Q: What surface does this minibinder cover on its target, an SCP2 domain-containing protein?

Target: MNIIELTKKAVELANRDEKLKEKIKNTVVTIVMLCKNGEDQAFTFSVDKGEMSFSEKKLENPDFQFEISKKDYFNLMTGKAFGMVLMATGKMKITKGTWVEINKIATPLGIIPKLGKQIASKEQVYEG

Starting binder: QDNKENAKKVFKTLDILDGGSPDDKDEEAKKINKVFKEARKELREFVKKNPGKKFSVEELFEKYFEIIKKKLKALQ

Predicted complex (target, then binder):
Amino acid sequence: MNIIELTKKAVELANRDEKLKEKIKNTVVTIVMLCKNGEDQAFTFSVDKGEMSFSEKKLENPDFQFEISKKDYFNLMTGKAFGMVLMATGKMKITKGTWVEINKIATPLGIIPKLGKQIASKEQVYEG
Amino acid sequence: QDNKENAKKVFKTLDILDGGSPDDKDEEAKKINKVFKEARKELREFVKKNPGKKFSVEELFEKYFEIIKKKLKALQ
Repeated sequence: MNIIELTKKAVELANRDEKLKEKIKNTVVTIVMLCKNGEDQAFTFSVDKGEMSFSEKKLENPDFQFEISKKDYFNLMTGKAFGMVLMATGKMKITKGTWVEINKIATPLGIIPKLGKQIASKEQVYEG
Repeated sequence: QDNKENAKKVFKTLDILDGGSPDDKDEEAKKINKVFKEARKELREFVKKNPGKKFSVEELFEKYFEIIKKKLKALQ
């Protein structure tokens, strides 16, 4: 599968996890991942009171926006890179939103790459 | 007691975001997970050693990333 299909599947698995849905039942947030390398590509993650959704379109006014390379996004979602290492080394950065507010999205930010790693351990995933 | 509250928020967030599996079989992942654990411990000690200073959540995250960067360089 490609990385877009992996991301969609990770979101689907998240929506089946009742413990996760309880943790985010009061969360309303939008997050854009702006993947930069040549032609820009953006992914929008939305949480609406326990339900996650994914779109390949850039939301204009997200609550949070991150910048990351396409390669680093692939590595993050397949479990080859750690998000906090990417943040600490400047390979991923917040360009909209603040660290003061980051705890509101910590659960979605932590779980989606973990689910991506689980899928990638069972199925072939390719860049591109 | 602003320091205590801000530190609690940061550590709660780090417990979620650092979320690498402690039973990850990849040797590189084990090293990185150890860096996270040591960096959290070092951040706690930093806060304890500065009880008269007020740290914002942003300053605590910046300090944490500084510690991680130093520990990652030491692995090379």

A: Its three helices cover a largely helical, hydrophobic patch that includes target F82, M84, V85, W99, I102 and A106. All structures and binding effects here are computed rather than measured, and may be mistaken.

Q: In binder helix 1, L17 rests against target M84, A106 and L109, and D18 grazes M84. What does L17R/D18M do to affinity?

A: It is predicted to reduce it sharply, and no reliable pose emerges. Burying arginine's charge is a plausible cause, though the two replacements are not separated.

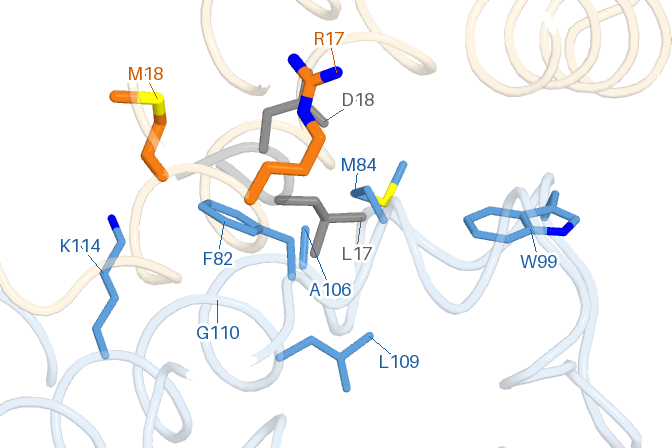
L17R/D18M laid onto the earlier pose near target M84, A106 and L109, with old side chains gray, new ones orange and target residues blue. Dashes in these pictures mark polar contacts in a single prediction; the text goes by what most predictions agree on, which may be fewer bonds.

Q: Briefly: D18I alone, at that glancing contact, and binding?

A: No predicted effect, so the starting design remains the parent. I18 still only brushes target M84, probably too lightly for hydrophobicity to help. The salt bridge to target K117 shifts from binder D24 to D26.

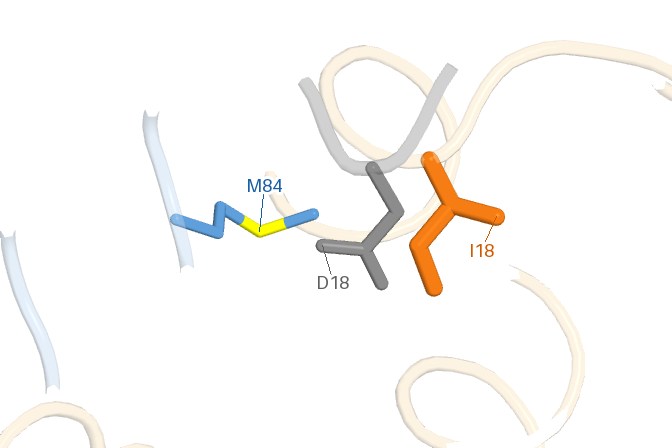
D18I beside target M84.

Q: A29, in helix 2, sits against target F82. What is expected of A29Y relative to the parent?

A: Likely impaired binding. Tyrosine keeps F82 and hydrogen-bonds to the target's G79 backbone, but binder D24 loses target K117 and binder V57 loses target V100. Its bulk may displace the binder.

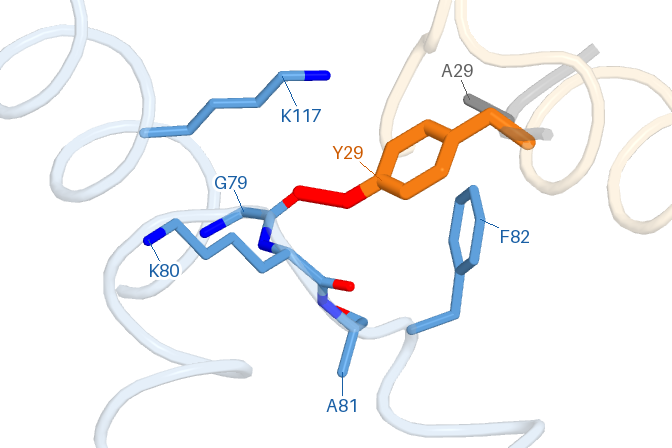
A29Y with target G79, F82 and K117.

Q: What does A29S, at the same spot, do to affinity?

A: It leaves predicted affinity about the same. Serine hardly reaches target F82, but is presumably small enough to fit.

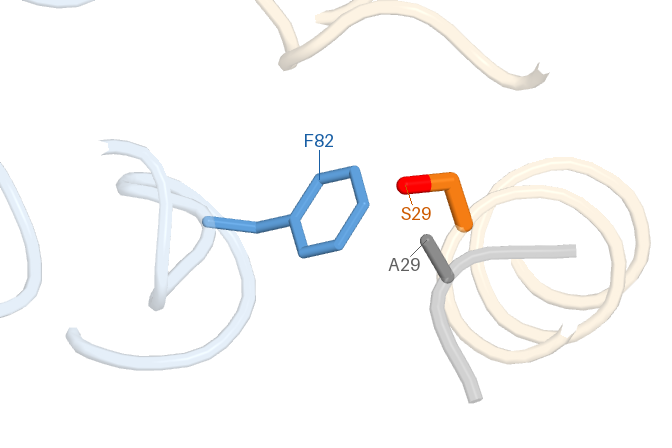
A29S beside target F82.

Q: F36, also in helix 2, contacts target F82, M84 and V85. F36M and binding?

A: No appreciable effect is predicted. Methionine keeps only F82, while binder F61 picks up target M84, perhaps compensating.

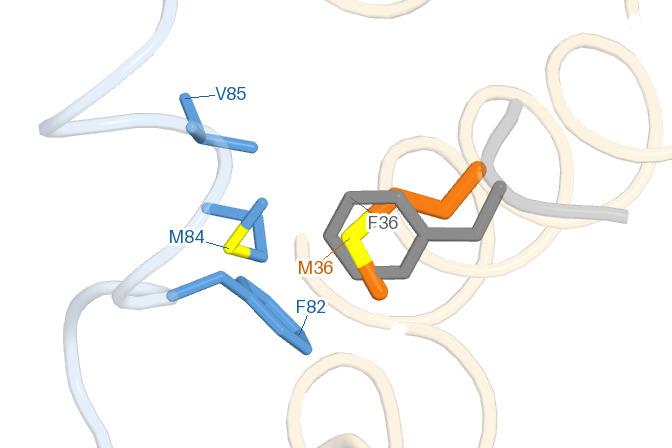
F36M with target F82, M84 and V85.

Q: G20, in helix 1, has no lasting target contact. How should G20A compare with the parent?

A: Comparable binding is expected. Alanine makes no lasting contact either, its methyl probably being too short.

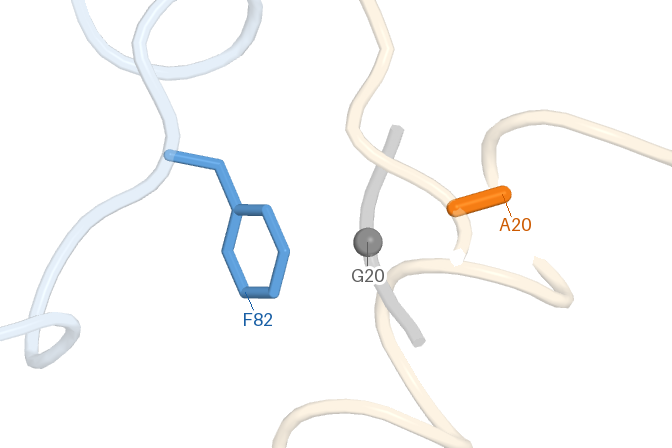
G20A with target F82.

Q: F65, in helix 3, lies against target M84, M87, A88 and W99. What does F65A do to affinity?

A: Reduces it, in the prediction. Alanine retains only A88. Binder L14 gains M84, but that apparently cannot make up for the missing ring.

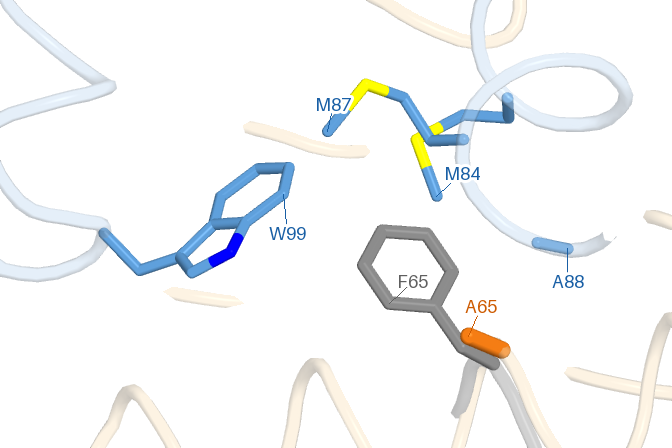
F65A with target M84, M87, A88 and W99.

Q: I16, in helix 1, touches target A106. I16W and binding?

A: Predicted binding is greatly impaired. Tryptophan keeps A106 and adds target K23, but binder D24 and V57 lose their contacts with target K117 and V100. The large ring may wedge the surfaces apart.

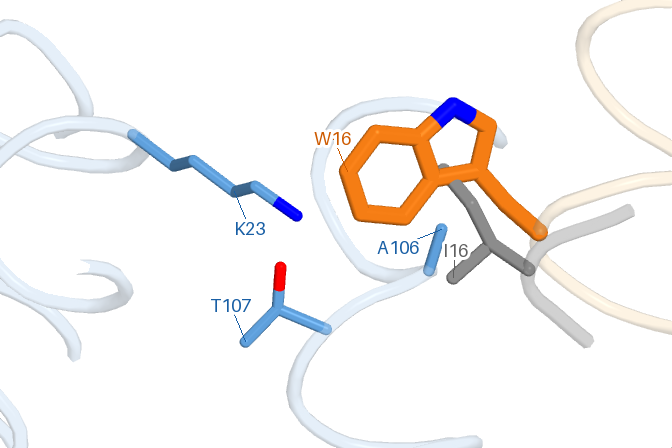
I16W with target K23 and A106.

Q: I32, in helix 2, leans on target F82. What is the expected outcome of I32L?

A: Likely weaker binding than the parent's. Leucine still meets F82, so the contacts do not explain the loss.

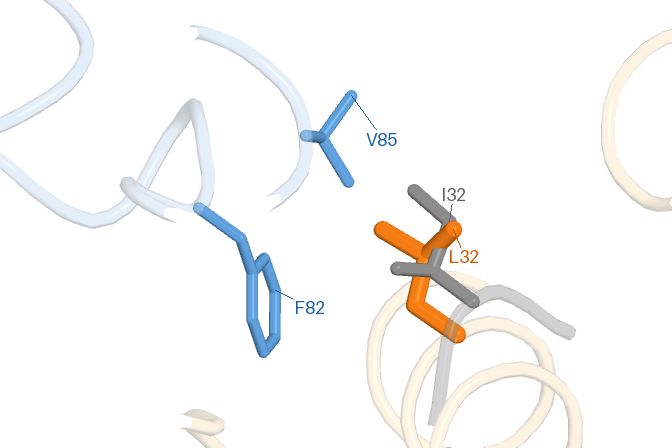
I32L with target F82 and V85.

Q: K69, in helix 3, just skims target A88. What does K69G do to affinity?

A: It reduces predicted affinity greatly. Glycine has no stable target contact, but losing so faint a touch explains little. It may destabilize the helix.

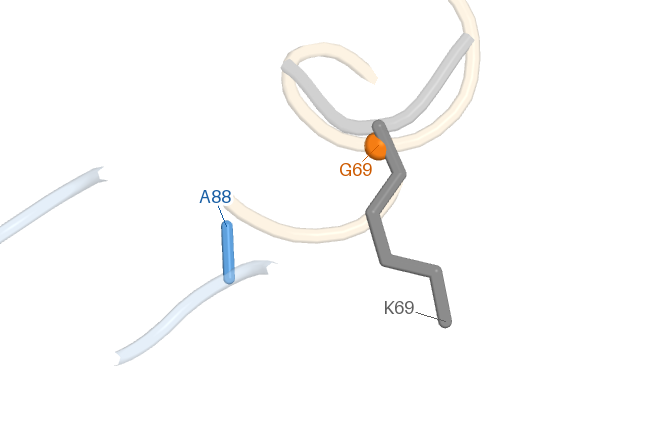
K69G beside target A88.

Q: T13, in helix 1, contacts target N103. T13F and binding?

A: Predicted binding improves, and this variant becomes the parent. F13 meets target M84, W99, I102, N103, A106 and L109, with a backbone hydrogen bond to N103. Binder K9 and K12 also engage N103. The ring probably fills hydrophobic space that threonine leaves empty.

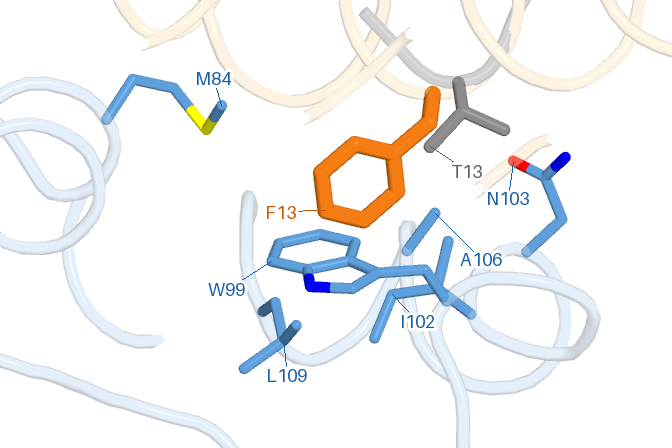
T13F with target M84, W99, I102, N103, A106 and L109.

Q: E58, in helix 3, rests on target W99. What is expected of E58R against this parent?

A: Likely comparable binding, and it is not kept. Arginine also rests on W99, suggesting that the side chain's hydrocarbon stem matters more than its charge.

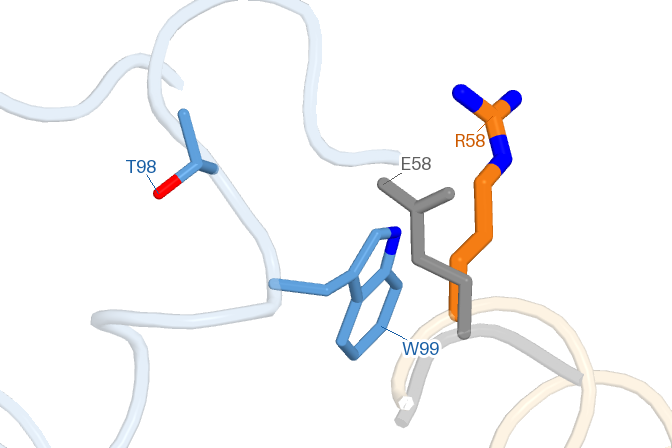
E58R with target T98 and W99.

Q: K9, in helix 1, makes a backbone hydrogen bond to target N103, while the binder's loop residue F55 has no persistent target contact. What does K9I/F55I do to affinity?

A: Raises it, by prediction, and both join the parent. I9 keeps the hydrogen bond and I55 stays off the target, so the contacts give no explanation and neither replacement can take the credit.

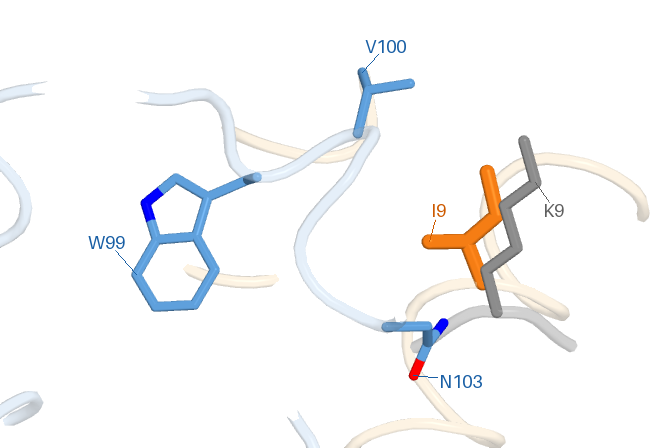
K9I with target W99, V100 and N103.

Q: Binder F13 now touches target M84, I102, A106 and L109 and bonds to N103. F13S and binding?

A: The prediction is impaired binding. Serine only grazes I102 and N103, and binder I9 loses its hydrogen bond. That supports a need for hydrophobic bulk here, and F13 stays.

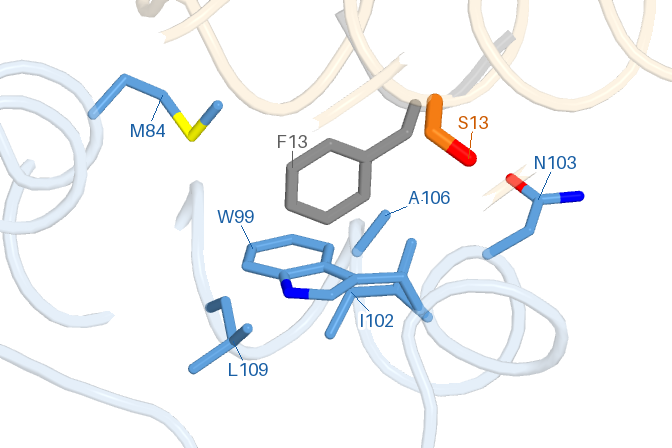
F13S with target M84, I102, N103, A106 and L109.

Q: K12, in helix 1, touches target N103, and binder F36 still covers target F82, M84 and V85. How should K12H/F36L compare?

A: Expected binding is similar, so the parent stands. H12 keeps N103, and L36 keeps only F82. New contacts from binder L14, P22 and N33 may offset the smaller side chain.

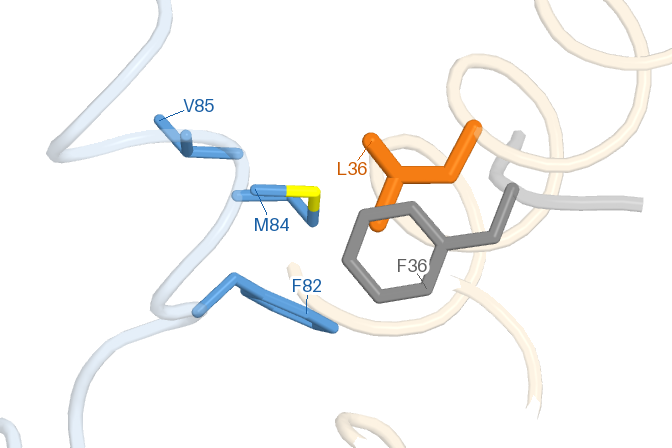
F36L with target F82, M84 and V85.

Q: Binder G20 now lightly touches target K114. What does G20Y do to affinity?

A: It is predicted to raise it, giving a new parent. Tyrosine lies across target T107, G110, I111 and K114, although binder F65 loses target M84 and W99. G110, having no side chain, probably leaves room for a ring on a surface that alanine cannot reach.

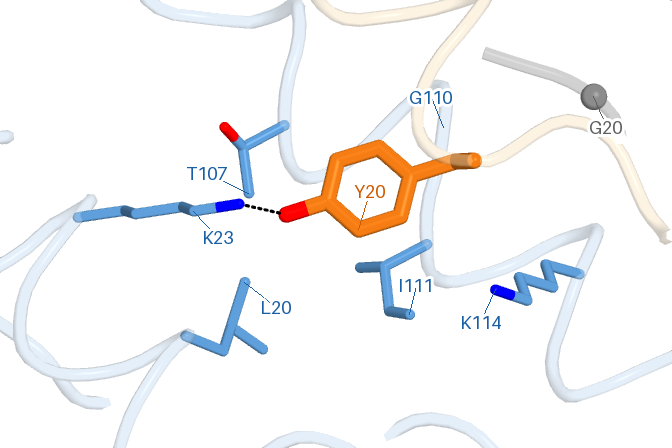
G20Y, with the old binder laid onto the new pose, near target T107, G110, I111 and K114.

Q: Binder I32 contacts target F82, and F61 in helix 3 contacts target W99 and I102. What is expected of I32D/F61L?

A: Likely impaired binding relative to the parent. D32 leaves F82 and merely brushes target V85, while L61 keeps only W99. The salt bridge to target K117 also goes. Charge beside a hydrophobic patch, the lost ring, or both could be responsible.

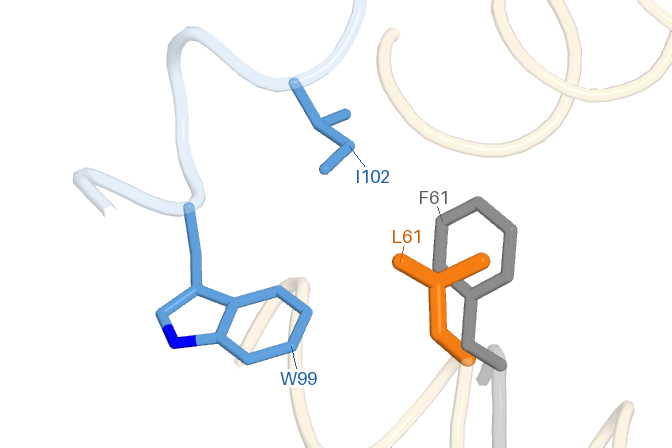
F61L with target W99 and I102.

Q: Which design is best overall?

A: The one carrying K9I/T13F/G20Y/F55I, predicted to bind far better than the start, with a confidently modelled interface.

Its sequence: QDNKENAKIVFKFLDILDGYSPDDKDEEAKKINKVFKEARKELREFVKKNPGKKISVEELFEKYFEIIKKKLKALQ

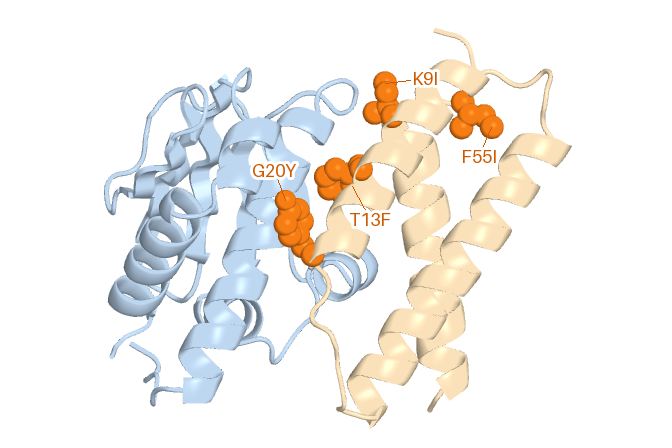
The final complex, with the target pale blue, the binder pale orange and side chains that differ from the start as orange spheres.

Q: What does this target want from a binder?

A: The predictions favor aromatic rings on helix 1: F13 among target M84, I102, A106 and L109, and Y20 over target G110. Hydrophobic I16 and L17 sit between them, and I9 and I55 are favored as a pair. Binder I32, beside a small residue at 29, covers target F82. In helix 3, F61 meets target W99 and I102, and F65 meets target M87 and A88. Binder D24 adds a salt bridge to target K117.

Binder positions 18, 36 and 58 tolerate the replacements tried. The predictions argue against large rings at 16 or 29, small side chains at 13 or 65, even leucine at 32, and glycine at 69. Charge at 17 or 32 also looks unfavorable, though that evidence comes only from paired replacements.